# Editing an antibody Fv against control protein C.MunI

The target is the bacterial control protein C.MunI: MNDIKIRFGNKLKKLRKEKTDLSQESFAAQIDLDRTYYSSIENGKRNVSLVNLEKISAGLGITLSELFSDIEKE

The starting Fv, numbered sequentially along each chain: VH: QVQLQESGPGLVAPSQSLSITCTVSGFSLTSNNVNWVRQPPGKGLEWLGMILRDGDTGYNSALKSRLSISKDNSKSQVFLKMNSLHTDDTARYYCARSENLPMAYWGQGTTLTVSS VL: DIVLTQSPASLSASVGETVTITCRASGNVGIAFAWYQQKQGKSPQLLVYYASKLADGVPSRFSGSGSGTQYSLKINSLQPDDFGSYYCQHLLVLSYTFGGGTKLEIK

Predicted structure:
């Protein structure tokens, strides 16, 4: 896995399903992110901002450190 | 300016149903999420549920069988319905807008008394 | 469901003192955590979000800390206006829960 955006997007999709069981739309709505913006992150097409990473980690109930754990192993 | 205002019946008999309306202004329900919270006299806050901008809902699991939250985006109104009222449901009921998860904007609340 | 155990239930302190209110979650909630202040007869007001960030207009003598399962609200240099009740809340997955509350009385 060479592209960090793709590796992060895959991990994020897994975390959303495991931690919340919410659709992309409902998860994005809960954390006040645009639905298309969020979907682009999961699909590996967006370089996500640091501020939006904090919103994502809050919505998942984890820290930023936990959000990026094992990302280099994937 | 962001405002939320609750209105409800004030007094209801046990076993009846409650309907409270939250009228909002200064923001759109298509872009924002709204919560319901209650506080019995002299007691703490209890989260009841929320409705997301996309219409999806979440509920307090202990009360889920009796609660329904809906909205009318065009009228800027959010509705709380609670069935099978008990005297323990006597409380002040608030609606509140979420921002970055927590409830940053609150209404003043409306009192419901459940009594024979 | 995640349960929050907030302590103490009541607290009495003098102006100028520093106090700490704690909240323990029964499971990991990360930074999905907030603190509220409620003065007698008023609606709650947000103090802290994402466990440690101050809401707009909140004095810097308030601070939140913690992650995972242990959280604290610290109030440095208590002022008379700090009298009231304080609540913690987790904000995980459309299933939010408040702590039981702490009543803070100023001597």
């Amino acid at each position: 896995m060479n592209d960090i955006k793709i590796r992060f997007g895959n991990k994020l999709k897994k975390l959303r399903k495991e931690k919340t069981d919410l659709s992309q739309e409902s998860f994005a709505a809960q954390i006040d992110l645009d639905r298309t913006y969020y979907s682009s992150i999961e699909n590996g097409k967006r370089n996500v901002s640091l501020v939006n990473l904090e919103k994502i980690s809050a919505g998942l109930g984890i820290t930023l450190s936990e959000l990026f754990s094992d990302i280099e192993k994937e | 300016q962001v405002q939320l205002q609750e209105s409800g019946p004030g007094l209801v008999a046990p076993s009846q149903s409650l309907s409270i309306t939250c009228t909002v202004s200064g923001f759109s329900l298509t872009s924002n999420n709204v919560n319901w919270v209650r506080q019995p006299p002299g007691k703490g806050l209890e989260w009841l549920g929320m409705i997301l901008r996309d219409g999806d809902t979440g509920y307090n699991s202990a009360l889920k069988s009796r609660l329904s939250i809906s909205k009318d985006n065009s009228k800027s109104q959010v509705f709380l319905k609670m069935n099978s009222l008990h005297t323990d449901d006597t409380a002040r009921y608030y609606c509140a807008r979420s921002e970055n998860l927590p409830m940053a904007y609150w209404g003043q609340g409306t009192t419901l008394t459940v009594s024979s | 469901d995640i349960v929050l155990t907030q302590s103490p239930a009541s607290l009495s302190a003098s102006v100028g003192e520093t106090v700490t209110i704690t909240c323990r979650a029964s499971g990991n909630v990360g930074i999905a955590f907030a603190w509220y202040q409620q003065k007698q007869g008023k609606s709650p007001q947000l103090l802290v979000y994402y466990a440690s960030k101050l809401a707009d207009g909140v004095p810097s003598r308030f601070s939140g800390s913690g992650s995972g399962t242990q959280y604290s609200l610290k109030i440095n240099s208590l002022q008379p206006d700090d009298f009231g009740s304080y609540y913690c809340q987790h904000l995980l997955v459309l299933s939010y829960t408040f702590g039981g509350g702490t009543k803070l009385e100023i001597k």

All structures and binding outcomes here are computed predictions, not measurements.

## CDR-H2, CDR-L3 and their neighbours

Q: Trial 1 pairs VH R53F with VL Y96F. VH Arg53 packs against target Ala29 and hydrogen-bonds to the target Leu33 backbone, while VL Tyr96 hydrogen-bonds to target Gln30. Would the pair strengthen the grip?

A: No, the predicted grip is far weaker, with no reliable pose. Phenylalanine can make neither side-chain hydrogen bond, a plausible cause, though the edits cannot be judged separately.

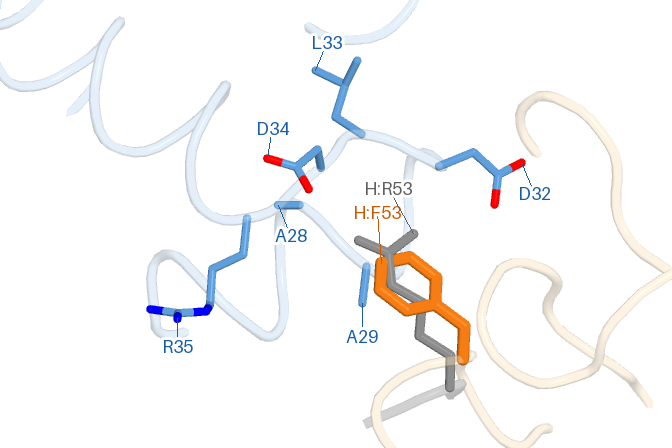
VH R53F near target Ala29 and Leu33, with the old side chain gray, the new one orange and the target's residues blue. The close-ups each come from a single predicted structure, whose polar contacts are dashed; a bond that most other predictions lack is treated as absent in the text.

Q: In trial 2, VL K53F replaces a lysine that forms a salt bridge with target Glu54. What does this do to affinity?

A: Predicted affinity hardly moves, so the baseline stays. The ring lies against target Glu54, and this packing may offset the lost charge pair.

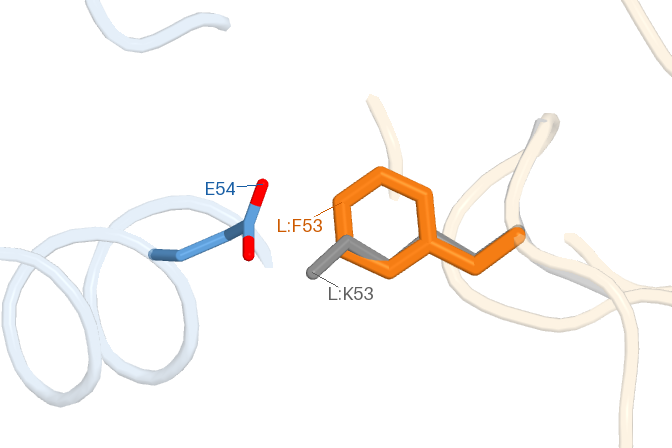
VL K53F beside target Glu54.

Q: Trial 3 combines VH D56H and VH N100V. VH Asp56 packs against and hydrogen-bonds to target Ser26, and the VH Asn100 backbone hydrogen-bonds to target Asp32. Do these edits reduce affinity?

A: No, predicted affinity is about level, and neither is kept. VH His56 rests on target Leu22 and Ser26, VH Val100 on target Ile31 and Lys55, and VH Arg53 gains a salt bridge to target Asp32. These gains may balance the lost hydrogen bonds.

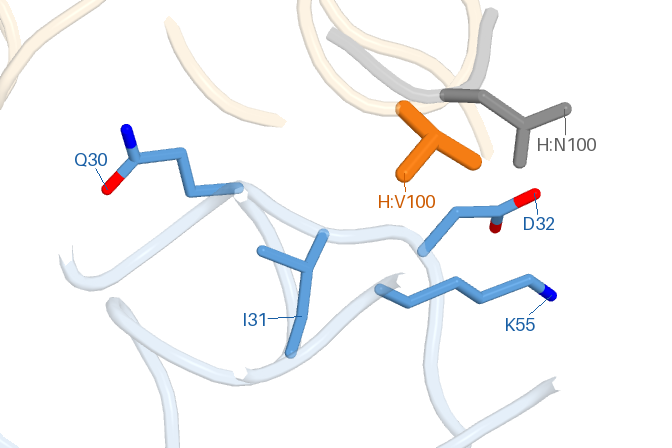
VH N100V near target Ile31, Asp32 and Lys55.

## CDR-L2 and CDR-L1

Q: Trial 4 makes VL Y50N, where tyrosine lies across target Glu54, Lys55 and Ala58. Would this tighten binding?

A: No, modelled binding is much weaker, and no dependable pose emerges. Asparagine is probably too small to cover the helix surface that the ring spans.

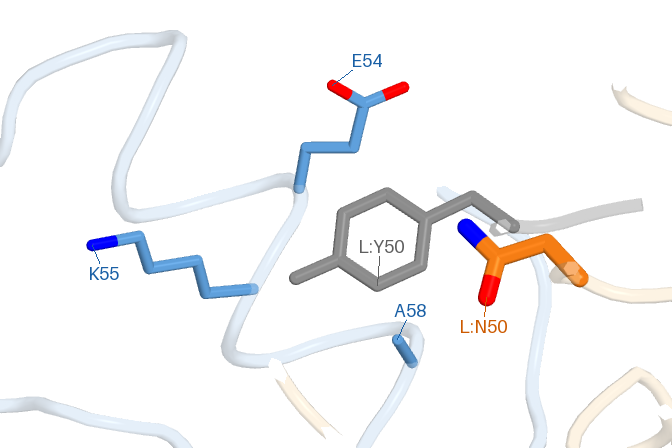
VL Y50N facing target Glu54, Lys55 and Ala58.

Q: VL Gly30 shares a backbone-to-backbone hydrogen bond with target Gly61. What does VL G30D, in trial 5, do to affinity?

A: It reduces predicted affinity sharply, leaving the pose uncertain. Such a close approach may leave no room for a side chain, and aspartate could also be repelled by target Glu66.

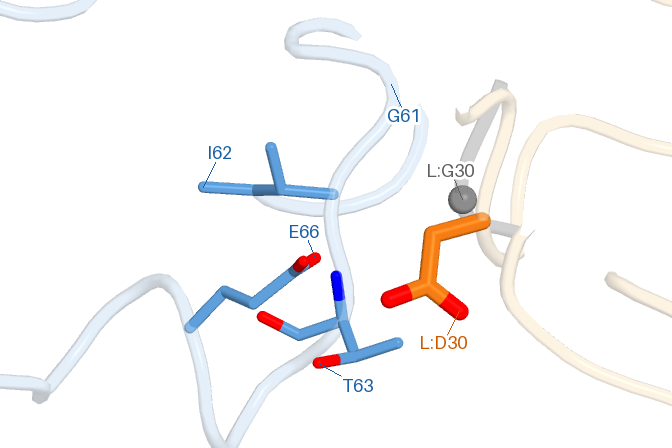
VL G30D laid onto the earlier design's pose, near target Gly61 and Glu66.

Q: Trial 6 joins VH E99Q, at a residue that only grazes target Asp32, to VL G30D, at the backbone contact with target Gly61. Does the combination lower affinity?

A: Yes, predicted affinity falls steeply, again without a settled pose. VL G30D does this alone, so the trial shows only that VH E99Q cannot rescue it.

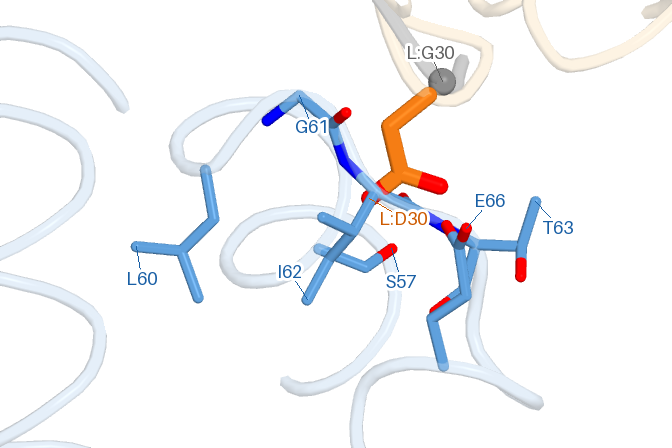
VL G30D laid onto the earlier design's pose, near target Leu60, Gly61 and Glu66.

## CDR-L3 and CDR-H1

Q: Trial 7 makes VL Y96N, replacing the tyrosine that hydrogen-bonds to target Gln30. Would it strengthen the grip?

A: No, the predicted grip weakens. VL Asn96 keeps no lasting contact with the target. Although it can form hydrogen bonds, it probably lacks the reach.

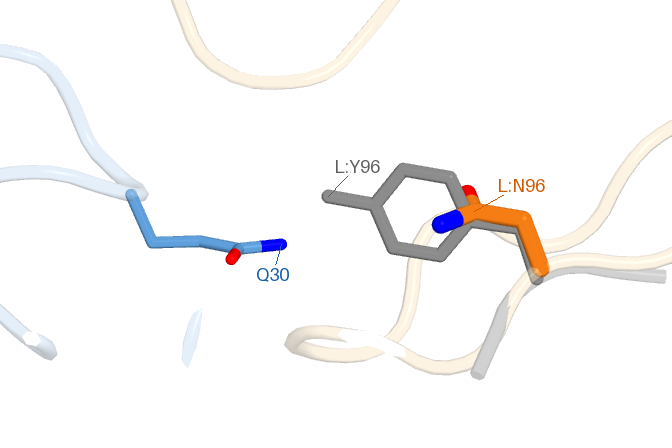
VL Y96N near target Gln30.

Q: Trial 8 makes VH N32H, at a CDR-H1 position with no persistent target contact. What happens to affinity?

A: Predicted affinity rises, and VH N32H enters the baseline. Histidine makes no steady contact either, so the contacts do not explain the gain. An effect on loop shape is one possibility.

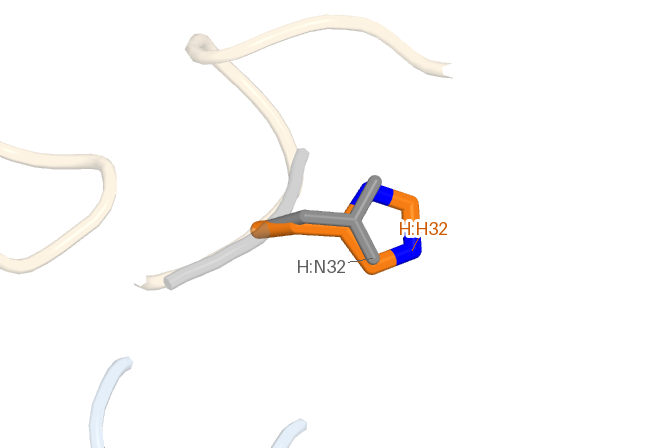
VH N32H, with no target residue close enough to be drawn.

Q: In this baseline, VL Leu94 only brushes target Leu22 and Gln30. Does VL L94V, in trial 9, reduce affinity?

A: Yes, the predicted loss is large. Valine brushes the same residues, but VL Tyr50 loses its packing on target Lys55. The shorter, beta-branched side chain may shift how the Fv sits, though the local contacts explain little.

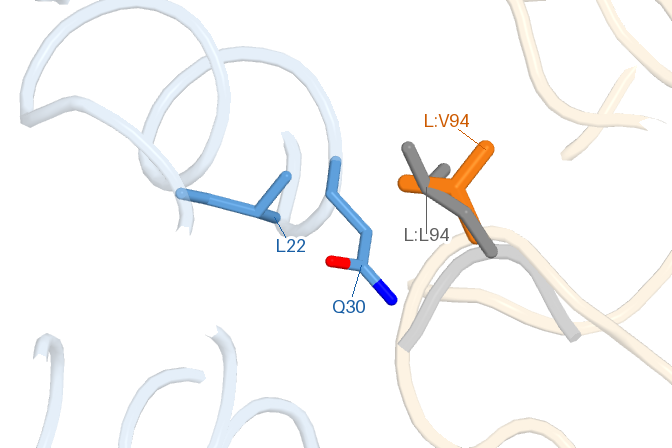
VL L94V near target Leu22 and Gln30.

## CDR-H2 and CDR-H3

Q: Trial 10 makes VH R53S, removing the arginine that packs on target Ala29 and bonds to the target Leu33 backbone. Would binding tighten?

A: No, it is predicted to be far weaker. Serine scarcely reaches target Ala29, and the backbone bond is gone. VH Asn33 gains a hydrogen bond to the target Gln30 backbone and VH Asn100 meets target Lys55, while VL Tyr50 loses that lysine. These rearrangements apparently cannot replace arginine's long reach.

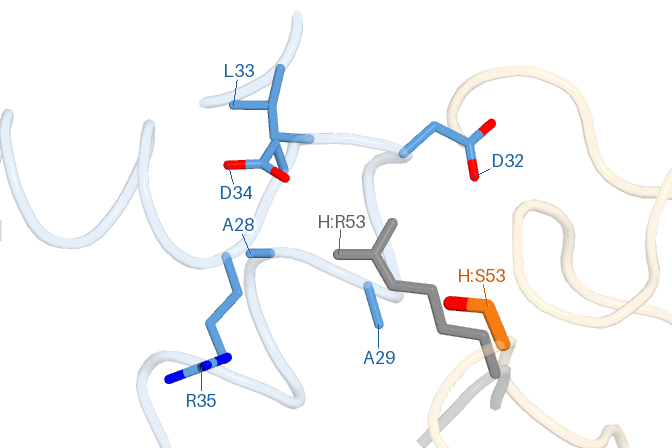
VH R53S near target Ala29 and Leu33.

Q: Trial 11 pairs VH N100D with VL L92P. The VH Asn100 backbone bonds to target Asp32, and VL Leu92 lightly touches target Gly59, Leu60 and Gly61. How does affinity respond?

A: Predicted affinity drops greatly, and no convincing pose is found. The new aspartate may repel target Asp32, or proline may distort CDR-L3, but neither edit is tested alone.

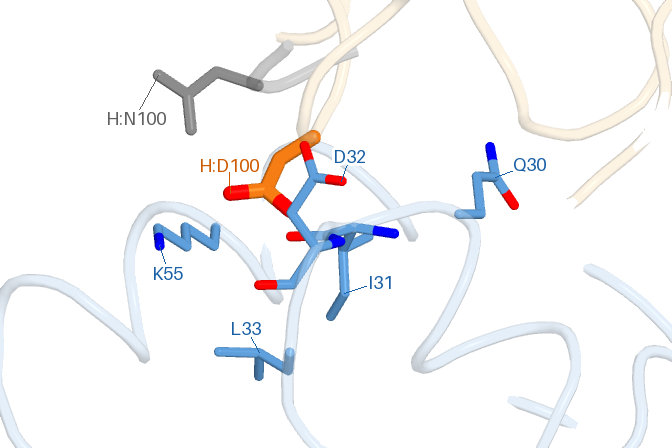
VH N100D laid onto the earlier design's pose, near target Asp32 and Lys55.

Q: VH Leu101 nestles against target Gln30, Ile31 and Ala58. Does VH L101T, in trial 12, reduce affinity?

A: Yes, by a wide margin in the prediction, with the pose left in doubt. Smaller, more polar threonine probably fills this largely nonpolar spot poorly.

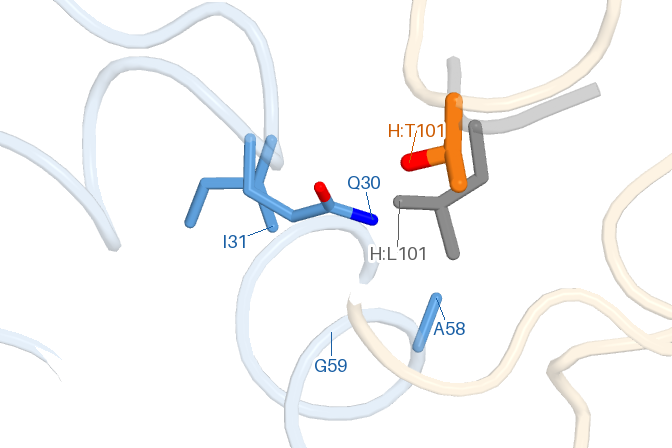
VH L101T near target Gln30, Ile31 and Ala58.

Q: Trial 13 makes VH D56V, where aspartate packs against and hydrogen-bonds to target Ser26. Would it strengthen the grip?

A: Yes, predicted binding strengthens, and VH D56V joins VH N32H in the baseline. Valine only skims target Ser26, but VH Asp54 now packs on that serine and VH Leu52 on target Gln30. Closer seating of the loop may outweigh the lost hydrogen bond.

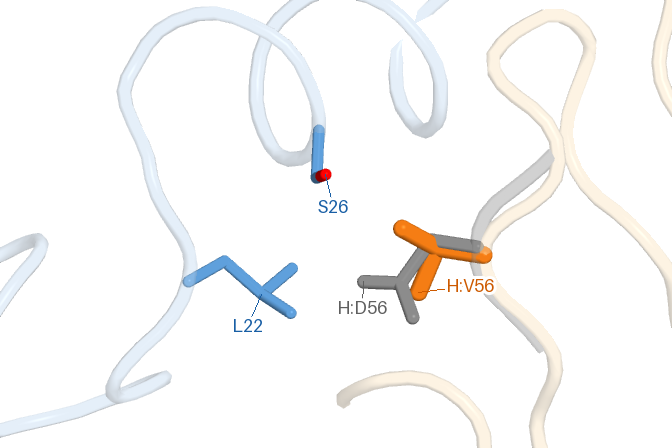
VH D56V near target Leu22 and Ser26.

Q: Trial 14 makes VH R53N, again at the contact with target Ala29 and the target Leu33 backbone. What does this do to affinity?

A: It reduces predicted affinity. Asparagine still packs on target Ala29 but misses the backbone hydrogen bond. Together with the serine result, this suggests that reaching target Leu33 matters.

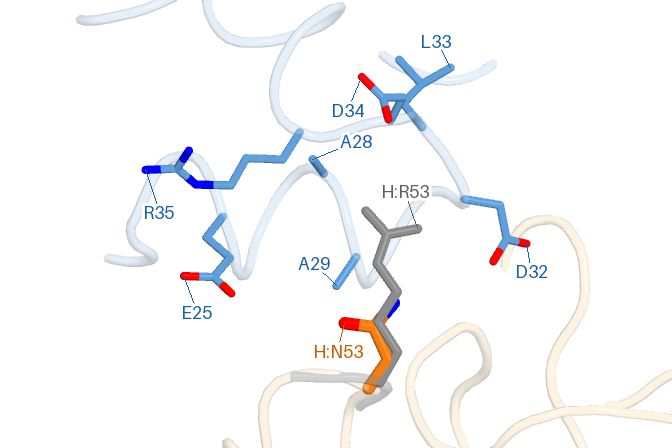
VH R53N near target Ala29, Asp32 and Leu33.

Q: VH Asp54 packs on target Glu25 and Ser26 and hydrogen-bonds to the serine, with its charge close to the glutamate's. Does VH D54N, in trial 15, lower affinity?

A: No, predicted affinity is essentially unchanged, and the baseline stands. Asparagine keeps the hydrogen bond and the packing on target Glu25, but no longer packs on target Ser26. The repulsion may be mild, or its relief offset by that loss.

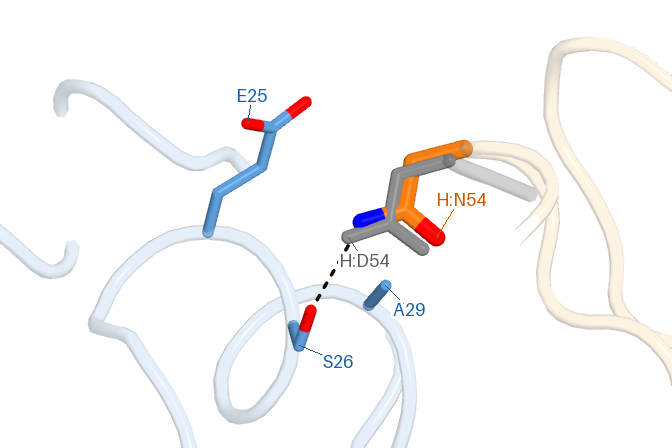
VH D54N beside target Glu25 and Ser26.

## CDR-L2 and CDR-L3

Q: Trial 16 combines VL K53Y and VL V93P. VL Lys53 packs on target Glu54 and forms a salt bridge with it, while VL Val93 rests on target Thr20. Would the pair tighten binding?

A: Yes, modelled binding is stronger, and both edits enter the baseline. VL Tyr53 packs on and hydrogen-bonds to target Glu54, and VL Pro93 contacts target Thr20, Gln30 and Gly59. VH Met50 gains packing on target Gln30, VL Leu94 settles on target Leu22, and VL Tyr96 regains its hydrogen bond to target Gln30. Tyrosine's hydroxyl or a loop stiffened by proline could be responsible, but neither edit is isolated.

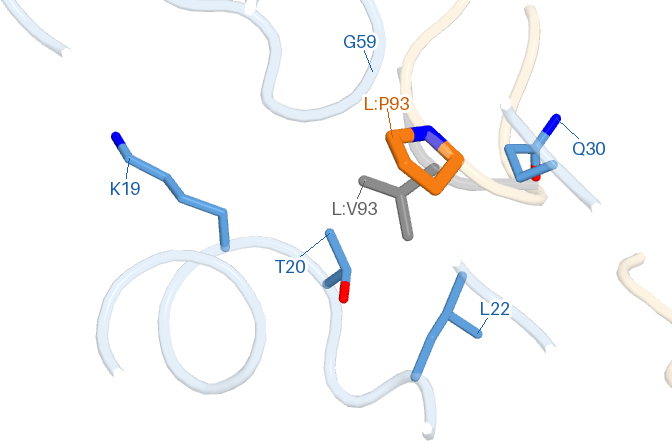
VL V93P near target Thr20, Gln30 and Gly59.

Q: Trial 17 tries VL Y50N on this baseline, where the tyrosine still covers target Glu54, Lys55 and Ala58. What happens to affinity?

A: Predicted affinity falls, so the edit is dropped. Asparagine makes only glancing contact with target Glu54 and Ala58, and VH Met50 loses its packing on target Gln30. As in trial 4, the ring's breadth seems to matter.

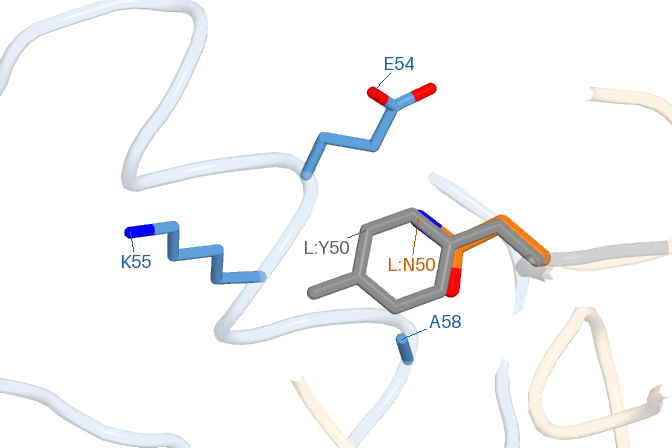
VL Y50N facing target Glu54, Lys55 and Ala58.

## What the target wants from a binder

The best design carries VH N32H, VH D56V, VL K53Y and VL V93P. It has a confidently modelled interface and is predicted to bind far better than the starting Fv.

Its sequence: VH: QVQLQESGPGLVAPSQSLSITCTVSGFSLTSHNVNWVRQPPGKGLEWLGMILRDGVTGYNSALKSRLSISKDNSKSQVFLKMNSLHTDDTARYYCARSENLPMAYWGQGTTLTVSS VL: DIVLTQSPASLSASVGETVTITCRASGNVGIAFAWYQQKQGKSPQLLVYYASYLADGVPSRFSGSGSGTQYSLKINSLQPDDFGSYYCQHLLPLSYTFGGGTKLEIK

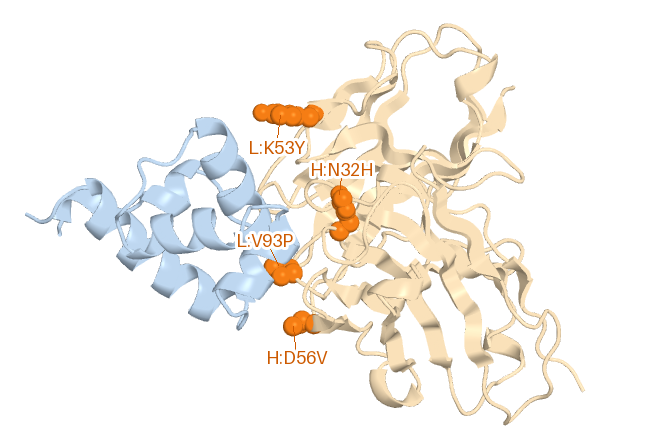
The whole final complex, with the target pale blue, the binder pale orange and side chains that differ from the start as orange spheres.

Around target Gln30, the predictions favor leucine at VH 101 and VL 94, and a far-reaching hydrogen-bonding group such as VL Tyr96. They favor VH Arg53 to reach the target Leu33 backbone, a broad ring at VL 50 over target Glu54, Lys55 and Ala58, and glycine at VL 30 against target Gly61.

The edges allow more freedom. The predictions favor histidine at VH 32, valine over aspartate at VH 56, and VL Tyr53 together with VL Pro93. Neither the salt bridge to target Glu54 nor the charge at VH 54 appears necessary.

They disfavor shortening the side chains at VH 53, VH 101, VL 50, VL 94 or VL 96, placing aspartate at VL 30, and combining VH N100D with VL L92P.